Interviewer: The target is the Na+-translocating membrane potential-generating system MpsC domain-containing protein from Gammaproteobacteria.

Its sequence: MTPQEFVDAIRLVVSDAAISDTIDVISSPPGRKPNKKLVEISEFYNQQGTAEKKHIEEIIRKSVEEAVFGFFCVLDGVRAIEDSENKGALSLLYEGNMTIKLNVNADLHDRYNN

The starting antibody Fv, numbered sequentially along its heavy (H:) and light (L:) chains: VH: QVQLVQSGAEVKKPGASVKVSCKGSGYDFAQYLVHWVRQAPGQRLEWIGEILPDVGHTKYNQKFKGRVTLTVDISASTAYMELSSLRSEDTAVYYCARFYYYDYGIEDIWGQGTLVTVSS VL: DVVMTQSPLSLPVTPGEPASISCRSSQSLVDSNGINYLNWYLQKPGQSPQLLIYGASNRQSGVPDRFSGSGSGTDFTLKISRVEAEDVGVYYCMQSIQYPFTFGQGTKVEIK

The two are predicted to dock like this:
């Protein structure tokens, strides 16, 4: 698995799935007794017109994509999660047929934001 | 300019050990796999193993298991290959190389080679 | 281990003429994404190996257009369209689909 294949897989399996699952849940809360807060969000969403729903869906997409982008920035070492001067480093290894360091060029976040 | 510079030629007796150094410059040494390859006189190239400096990940060719140790000194940007229990068939030129996503072909940098001669 | 077999092992050529080198692997070198883990190297006399072709068919930066690679799976070919004097040396194919990485026997290209 190359760095580009990894980023593309995360976009499909994590980002796009989270967006679609969130929209499905707010459209039709699952279960017999859904959480009260979720029901309120769902009622608000379902009362909106087509244009307003598209805006809500874009807000969901933006939020998910910013969160995943921020996580790639952490893996690339361009977003700090420690405040000390002597910070550790993160290495993301894929051990398949051969070993590949996925974050070697500190560019996973650039590949995702493209 | 990215380069790998190896230690000089060595002459050893059977049963001794040798430690070859490989100093990287012009790039972030800790982030890239260093591979070791050897070539006995008139023979094909033979992969020995690899090391990733920042985490100490190693893989070894089973042929050399138990006789080869790969190490690094990150502060000196230097990789080391130590081969123990030397035999005459270990006479070869030993190379270090940086293979980085060669399926992308981005960088393929070799050291100049180190001749190790094992003779009684 | 994946066995790599080159043919011919010796290839005398006249300058300006084409050359062709075959490499066969004992198992497939293509992954599920269609990438072939087959590289070609040239080792000129007294020098370290240098990469010519990666991924079966992609020329490394700085390699002249007269070099081309083809093939997939288990059968691969390196072609030199017009051999020049600087092309002499030993050519190796190498697989990197699985550990240990293995090389072919080499093909010595020389001017006759």
């Amino acid at each position: 698995m190359t760095p580009q294949e990894f980023v593309d897989a995360i976009r499909l399996v994590v980002s796009d799935a989270a967006i679609s699952d969130t929209i499905d849940v707010i459209s039709s809360p699952p279960g017999r007794k859904p959480n009260k807060k979720l029901v309120e969000i769902s009622e608000f969403y379902n009362q909106q017109g087509t244009a307003e729903k598209k805006h809500i869906e874009e807000i969901i997409r933006k939020s998910v994509e910013e969160a995943v982008f921020g996580f790639f920035c952490v893996l690339d070492g361009v977003r700090a999660i420690e405040d000390s001067e002597n910070k550790g480093a993160l290495s993301l290894l894929y051990e398949g047929n051969m070993t590949i360091k996925l974050n070697v060029n500190a560019d996973l976040h650039d590949r995702y934001n493209n | 300019q990215v380069q790998l510079v190896q230690s000089g030629a060595e002459v050893k007796k059977p049963g001794a050990s040798v430690k070859v150094s490989c100093k990287g410059s012009g790039y972030d040494f800790a982030q890239y796999l260093v591979h070791w390859v050897r070539q006995a006189p008139g023979q094909r190239l033979e992969w020995i193993g690899e090391i990733l400096p920042d985490v100490g990940h190693t893989k070894y060719n089973q042929k050399f298991k138990g006789r080869v140790t790969l190490t690094v000194d990150i502060s000196a940007s230097t990789a080391y290959m130590e081969l123990s229990s030397l035999r005459s068939e270990d006479t070869a030129v030993y190379y270090c190389a940086r293979f980085y996503y060669y399926d992308y072909g981005i960088e393929d940098i070799w050291g100049q080679g180190t001749l190790v001669t094992v003779s009684s | 281990d994946v066995v790599m077999t080159q043919s011919p092992l010796s290839l005398p050529v006249t300058p300006g003429e084409p050359a062709s080198i075959s490499c066969r692997s004992s198992q497939s070198l293509v992954d599920s994404n269609g990438i072939n883990y087959l590289n070609w190297y040239l080792q000129k006399p007294g020098q370290s190996p240098q990469l010519l072709i990666y991924g079966a068919s992609n020329r490394q930066s700085g390699v002249p257009d007269r070099f081309s690679g083809s093939g997939s799976g288990t059968d691969f070919t390196l072609k030199i369209s017009r051999v020049e004097a600087e092309d002499v040396g030993v050519y190796y194919c190498m697989q990197s689909i699985q550990y240990p990485f293995t090389f072919g026997q080499g093909t010595k290209v020389e001017i006759k």

Designer: All structures, and all verdicts on whether binding rises, falls or holds, are computed rather than measured.

Interviewer: What does H:Asp54Leu do in CDR-H2?

Designer: It is predicted to weaken binding. The aspartate hydrogen-bonds to the target's Ser91 and forms a salt bridge with its Lys101. Leucine can do neither, which may explain the decline, though the variant cannot be placed reliably on the target.

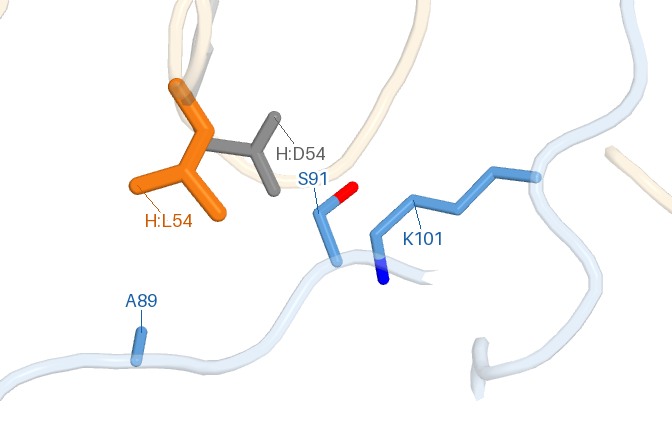
H:Asp54Leu, with the old side chain gray, the new one orange, and target Ala89, Ser91 and Lys101 blue. Each close-up shows one of several predicted models, with close polar atoms joined by dashes; a bond that most other predictions lack is treated as absent in the text.

Interviewer: And H:Tyr104Leu, in CDR-H3?

Designer: This variant scores above the start and becomes the parent for further replacements. The tyrosine only grazes target Pro3, leucine finds no consistent partner, and H:His57 loses its packing against target Leu93. The contacts don't explain the gain.

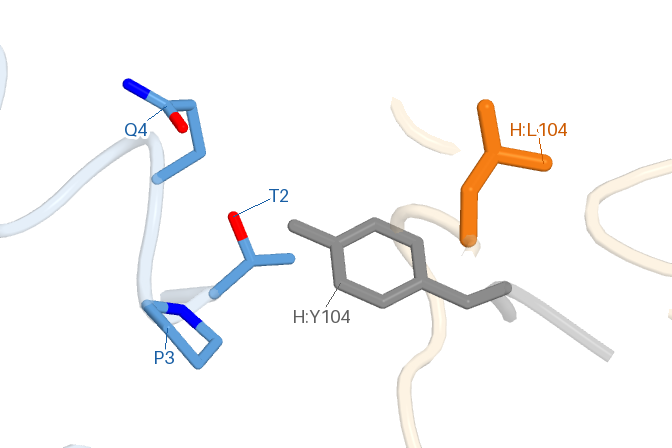
H:Tyr104Leu beside target Thr2, Pro3 and Gln4.

Interviewer: What about H:Tyr101His in the same loop?

Designer: It is inferior by the score. In the parent, the tyrosine rests against target Pro3 and Val104. A smaller, more polar ring probably suits those nonpolar groups less well, but histidine's own contacts are uncertain.

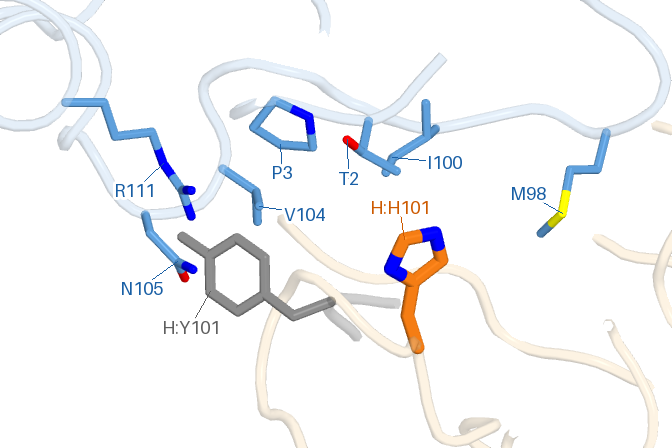
H:Tyr101His with target residues including Pro3, Ile100 and Val104.

Interviewer: How does H:Tyr101Asn compare with the parent?

Designer: It scores far below it, with no dependable binding arrangement. A short polar amide is a poor substitute for a ring against proline and valine, suggesting that this position needs hydrophobic surface.

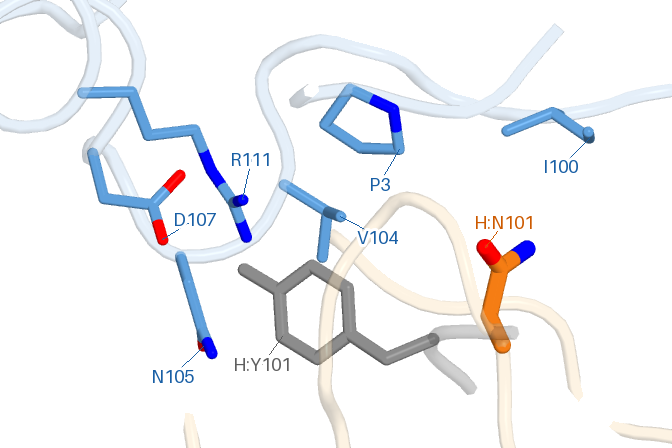
H:Tyr101Asn laid onto the parent's pose, with target residues including Pro3 and Val104.

Interviewer: What happens with H:Leu52Trp in CDR-H2?

Designer: It is predicted to impair binding severely. The leucine lies against target Leu93 and Lys101, whose long side chain offers hydrocarbon surface as well as charge. Tryptophan may be too bulky here, although there is no trustworthy structure to confirm that.

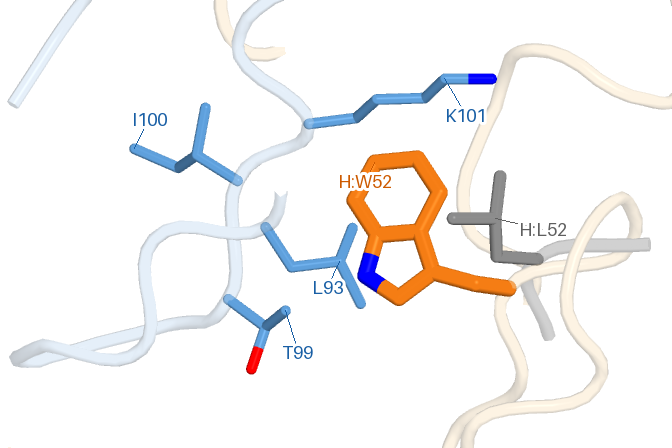
H:Leu52Trp with target Leu93, Thr99, Ile100 and Lys101.

Interviewer: And H:Ile106Val in CDR-H3?

Designer: That scores below the parent. Isoleucine merely brushes target Asn105, yet removing one carbon leaves the complex poorly defined. So faint a contact doesn't account for the loss.

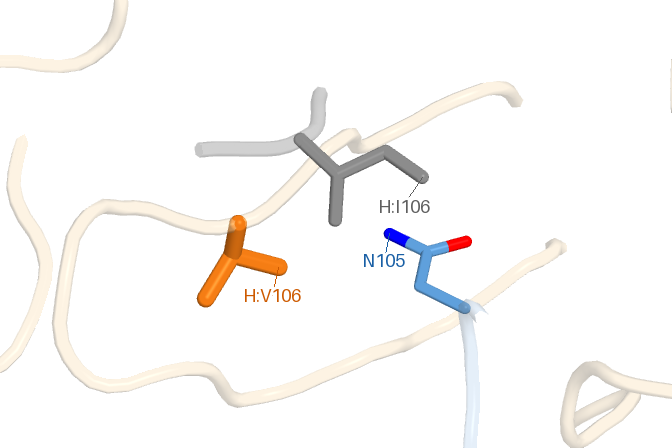
H:Ile106Val laid onto the parent's pose, near target Asn105.

Interviewer: What does H:Asp54Tyr give?

Designer: Predicted binding is about unchanged, so the parent stays. The bonds to target Ser91 and Lys101 give way to packing against Ala89. Elsewhere, H:Gln31 gains a backbone hydrogen bond to target Lys101 and H:Tyr102 meets target Thr2, while L:Tyr37 loses target Met98. The salt bridge thus seems dispensable when other contacts compensate, which leucine apparently fails to bring about.

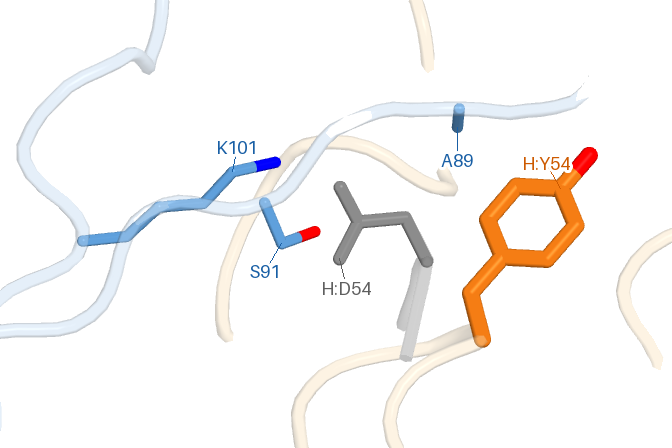
H:Asp54Tyr with target Ala89, Ser91 and Lys101.

Interviewer: How about H:Leu52Asp?

Designer: It is predicted to weaken binding greatly, and no convincing pose emerges. A carboxylate might seem a partner for target Lys101, but it sacrifices nonpolar packing there and on Leu93, and burying a charge is costly. Together with tryptophan, it suggests that both size and hydrophobicity matter.

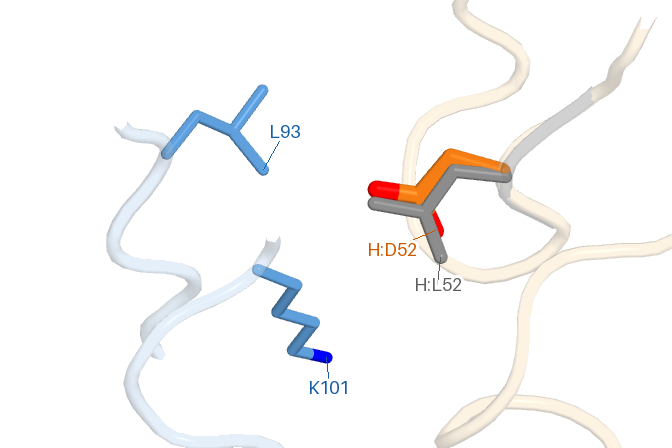
H:Leu52Asp laid onto the parent's pose, beside target Leu93 and Lys101.

Interviewer: In CDR-H1, what does H:Gln31Arg do?

Designer: By the score, it is inferior. Glutamine hydrogen-bonds to target Lys101, whereas arginine would bring a positive charge near that lysine. Repulsion is plausible, but the variant's geometry is unresolved.

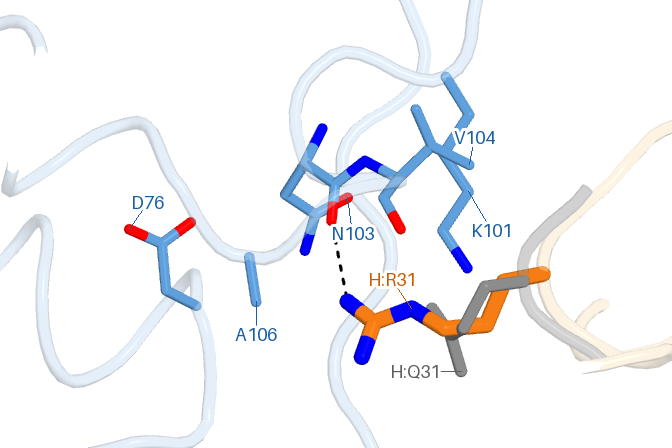
H:Gln31Arg with target residues including Asp76, Lys101 and Asn103.

Interviewer: And L:Ile97Leu in CDR-L3?

Designer: It scores about level with the parent and isn't kept. Both isomers only skim target Asn97 and Met98, so moving the branch point probably matters little.

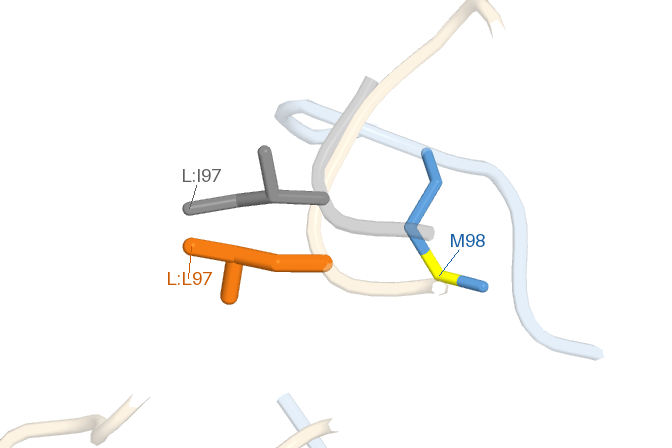
L:Ile97Leu beside target Met98.

Interviewer: What comes of H:Ile106Tyr?

Designer: It scores far below the parent, and its placement is uncertain. Again, the marginal contact with target Asn105 explains little. Since smaller valine and larger tyrosine both lose ground, isoleucine may help shape CDR-H3.

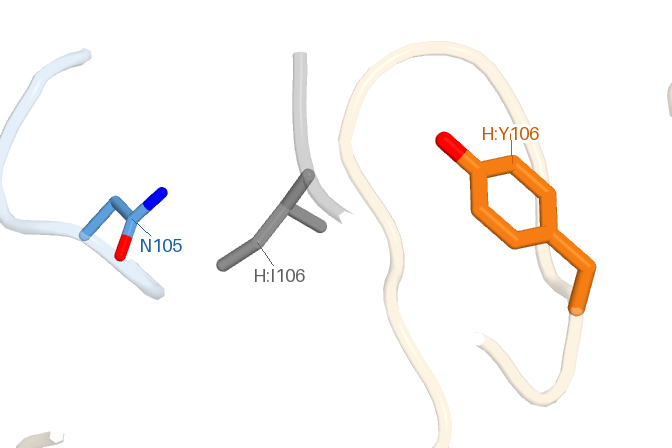
H:Ile106Tyr laid onto the parent's pose, near target Asn105.

Interviewer: What about H:Tyr100Asn in that loop?

Designer: It is predicted to leave binding much the same, and the parent is retained. The ring's packing against target Val104 disappears, and asparagine makes no lasting contact instead. That packing apparently contributes little overall.

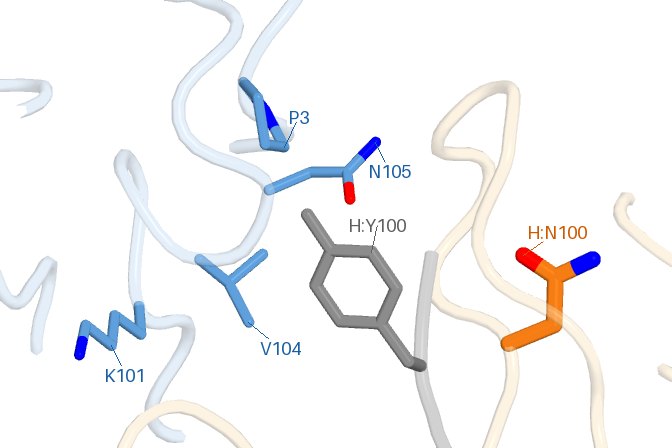
H:Tyr100Asn with target Pro3, Lys101, Val104 and Asn105.

Interviewer: And next door, H:Tyr101Leu?

Designer: It is predicted to strengthen binding and is carried forward. The tyrosine's packing against target Pro3 and Val104 is exchanged for a light touch on Met98. Meanwhile, H:Tyr102 settles against target Thr2 and Ile100, and H:Gln31 gains a backbone hydrogen bond to target Lys101. L:Tyr37 loses target Met98, and L:Tyr99 loses a hydrogen bond to target Thr99. Unlike histidine and asparagine, leucine may keep the position hydrophobic while letting the neighboring ring engage.

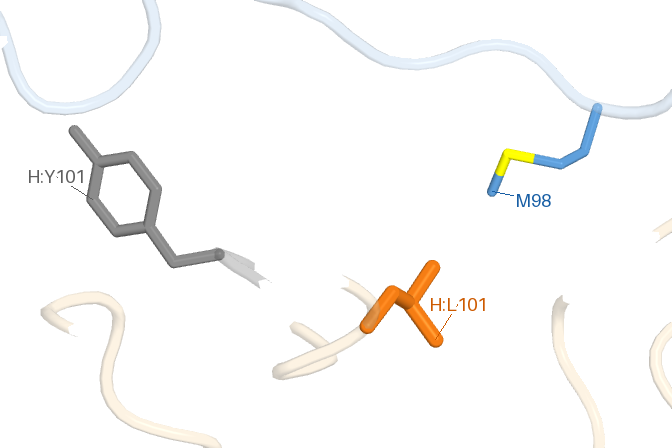
H:Tyr101Leu near target Met98, with the old binder laid onto the new pose.

Interviewer: On that parent, what does H:Tyr100Leu do?

Designer: It is superior by the score and becomes the parent. By now the tyrosine has no stable contact with the target, and neither does leucine. Any benefit may be indirect, since the contacts offer no explanation.

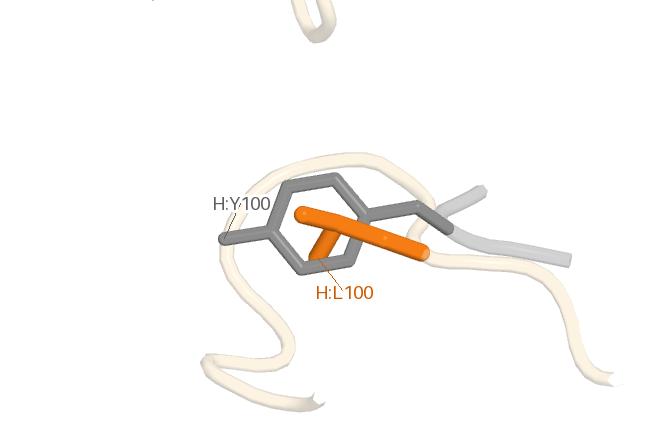
H:Tyr100Leu, with no target residue close enough to be drawn.

Interviewer: How does H:Leu33Phe fare in CDR-H1?

Designer: It is predicted to improve binding, so it is kept. Leucine has no regular partner on the target, whereas phenylalanine packs against target Thr99, and the adjacent H:Tyr32 gains packing against target Asn105. The larger ring probably spans a gap that leucine leaves open.

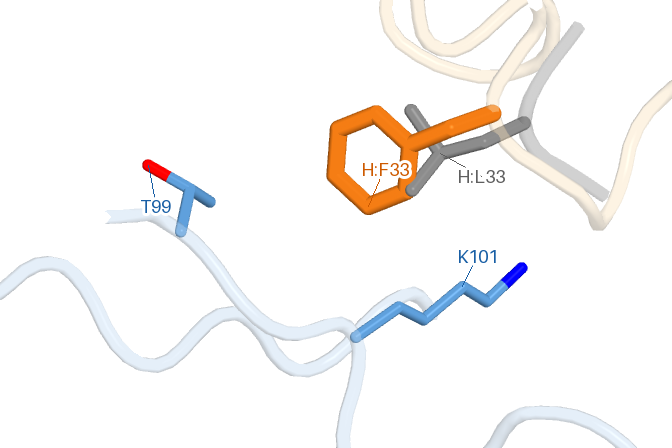
H:Leu33Phe with target Thr99 and Lys101.

Interviewer: And its neighbor, H:Tyr32His?

Designer: That variant scores below the parent. Tyrosine lies against target Val104 and Asn105 and hydrogen-bonds to the latter, while histidine retains only Val104. Target Asn105 picks up a backbone hydrogen bond from H:Gly105 and packing from H:Ile106, and H:Gln31 gains a backbone hydrogen bond to target Lys101. However, H:Leu104 loses target Val104, and L:Tyr99 loses packing against target Asn97 and a hydrogen bond to Thr99. The gains apparently don't cover what the shorter side chain gives up.

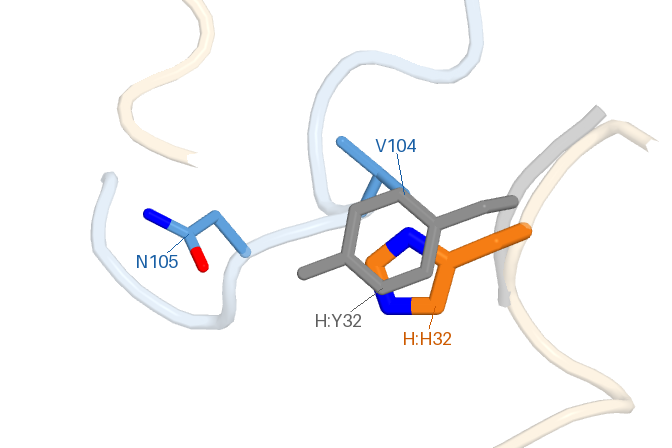
H:Tyr32His with target Val104 and Asn105.

Interviewer: Which design is best overall?

Designer: The one combining H:Leu33Phe, H:Tyr100Leu, H:Tyr101Leu and H:Tyr104Leu. It scores far above the start, and its interface is predicted with confidence.

Its sequence: VH: QVQLVQSGAEVKKPGASVKVSCKGSGYDFAQYFVHWVRQAPGQRLEWIGEILPDVGHTKYNQKFKGRVTLTVDISASTAYMELSSLRSEDTAVYYCARFLLYDLGIEDIWGQGTLVTVSS VL: DVVMTQSPLSLPVTPGEPASISCRSSQSLVDSNGINYLNWYLQKPGQSPQLLIYGASNRQSGVPDRFSGSGSGTDFTLKISRVEAEDVGVYYCMQSIQYPFTFGQGTKVEIK

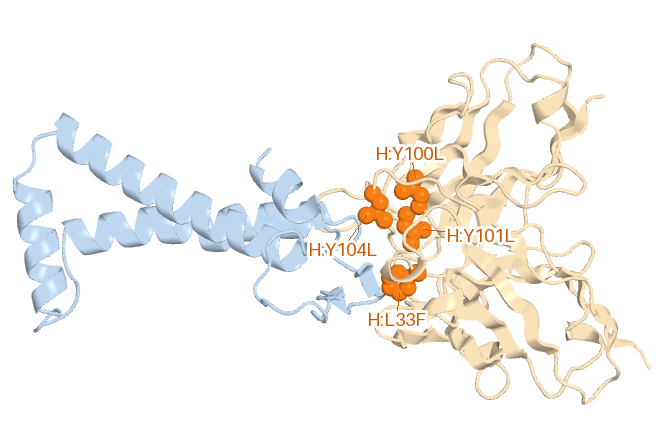
The final complex, with the target pale blue, the binder pale orange, and side chains that differ from the start as orange spheres.

Interviewer: So what does this target want from a binder?

Designer: The predictions favor nonpolar packing along the target's strand from Thr99 to Lys101 and the loop after it. Aromatic H:Phe33 and H:His57 cover Thr99, medium-sized H:Leu52 meets Lys101, and H:Tyr102 spans Ile100, Thr2 and Pro3. H:Tyr32 and H:Leu104 pack against target Val104 and hydrogen-bond to Asn105, the leucine through a backbone bond. The rings of L:Tyr99 and L:Phe101 cover target Met98, with L:Tyr99 also bonding to Asn97 and Thr99.

Polar contacts complete the modelled site: H:Asp54 with target Ser91 and Lys101, H:Asp103 with target Arg111, and L:Asn33 with target Glu5. Of these, only H:Asp54 is varied, and tyrosine serves about as well there.

In CDR-H3, the predictions prefer leucine to tyrosine at H:100, H:101 and H:104, possibly for indirect reasons, and favor keeping H:Ile106. They argue against smaller polar residues at H:101, great bulk or negative charge at H:52, leucine at H:54, arginine at H:31 and histidine at H:32.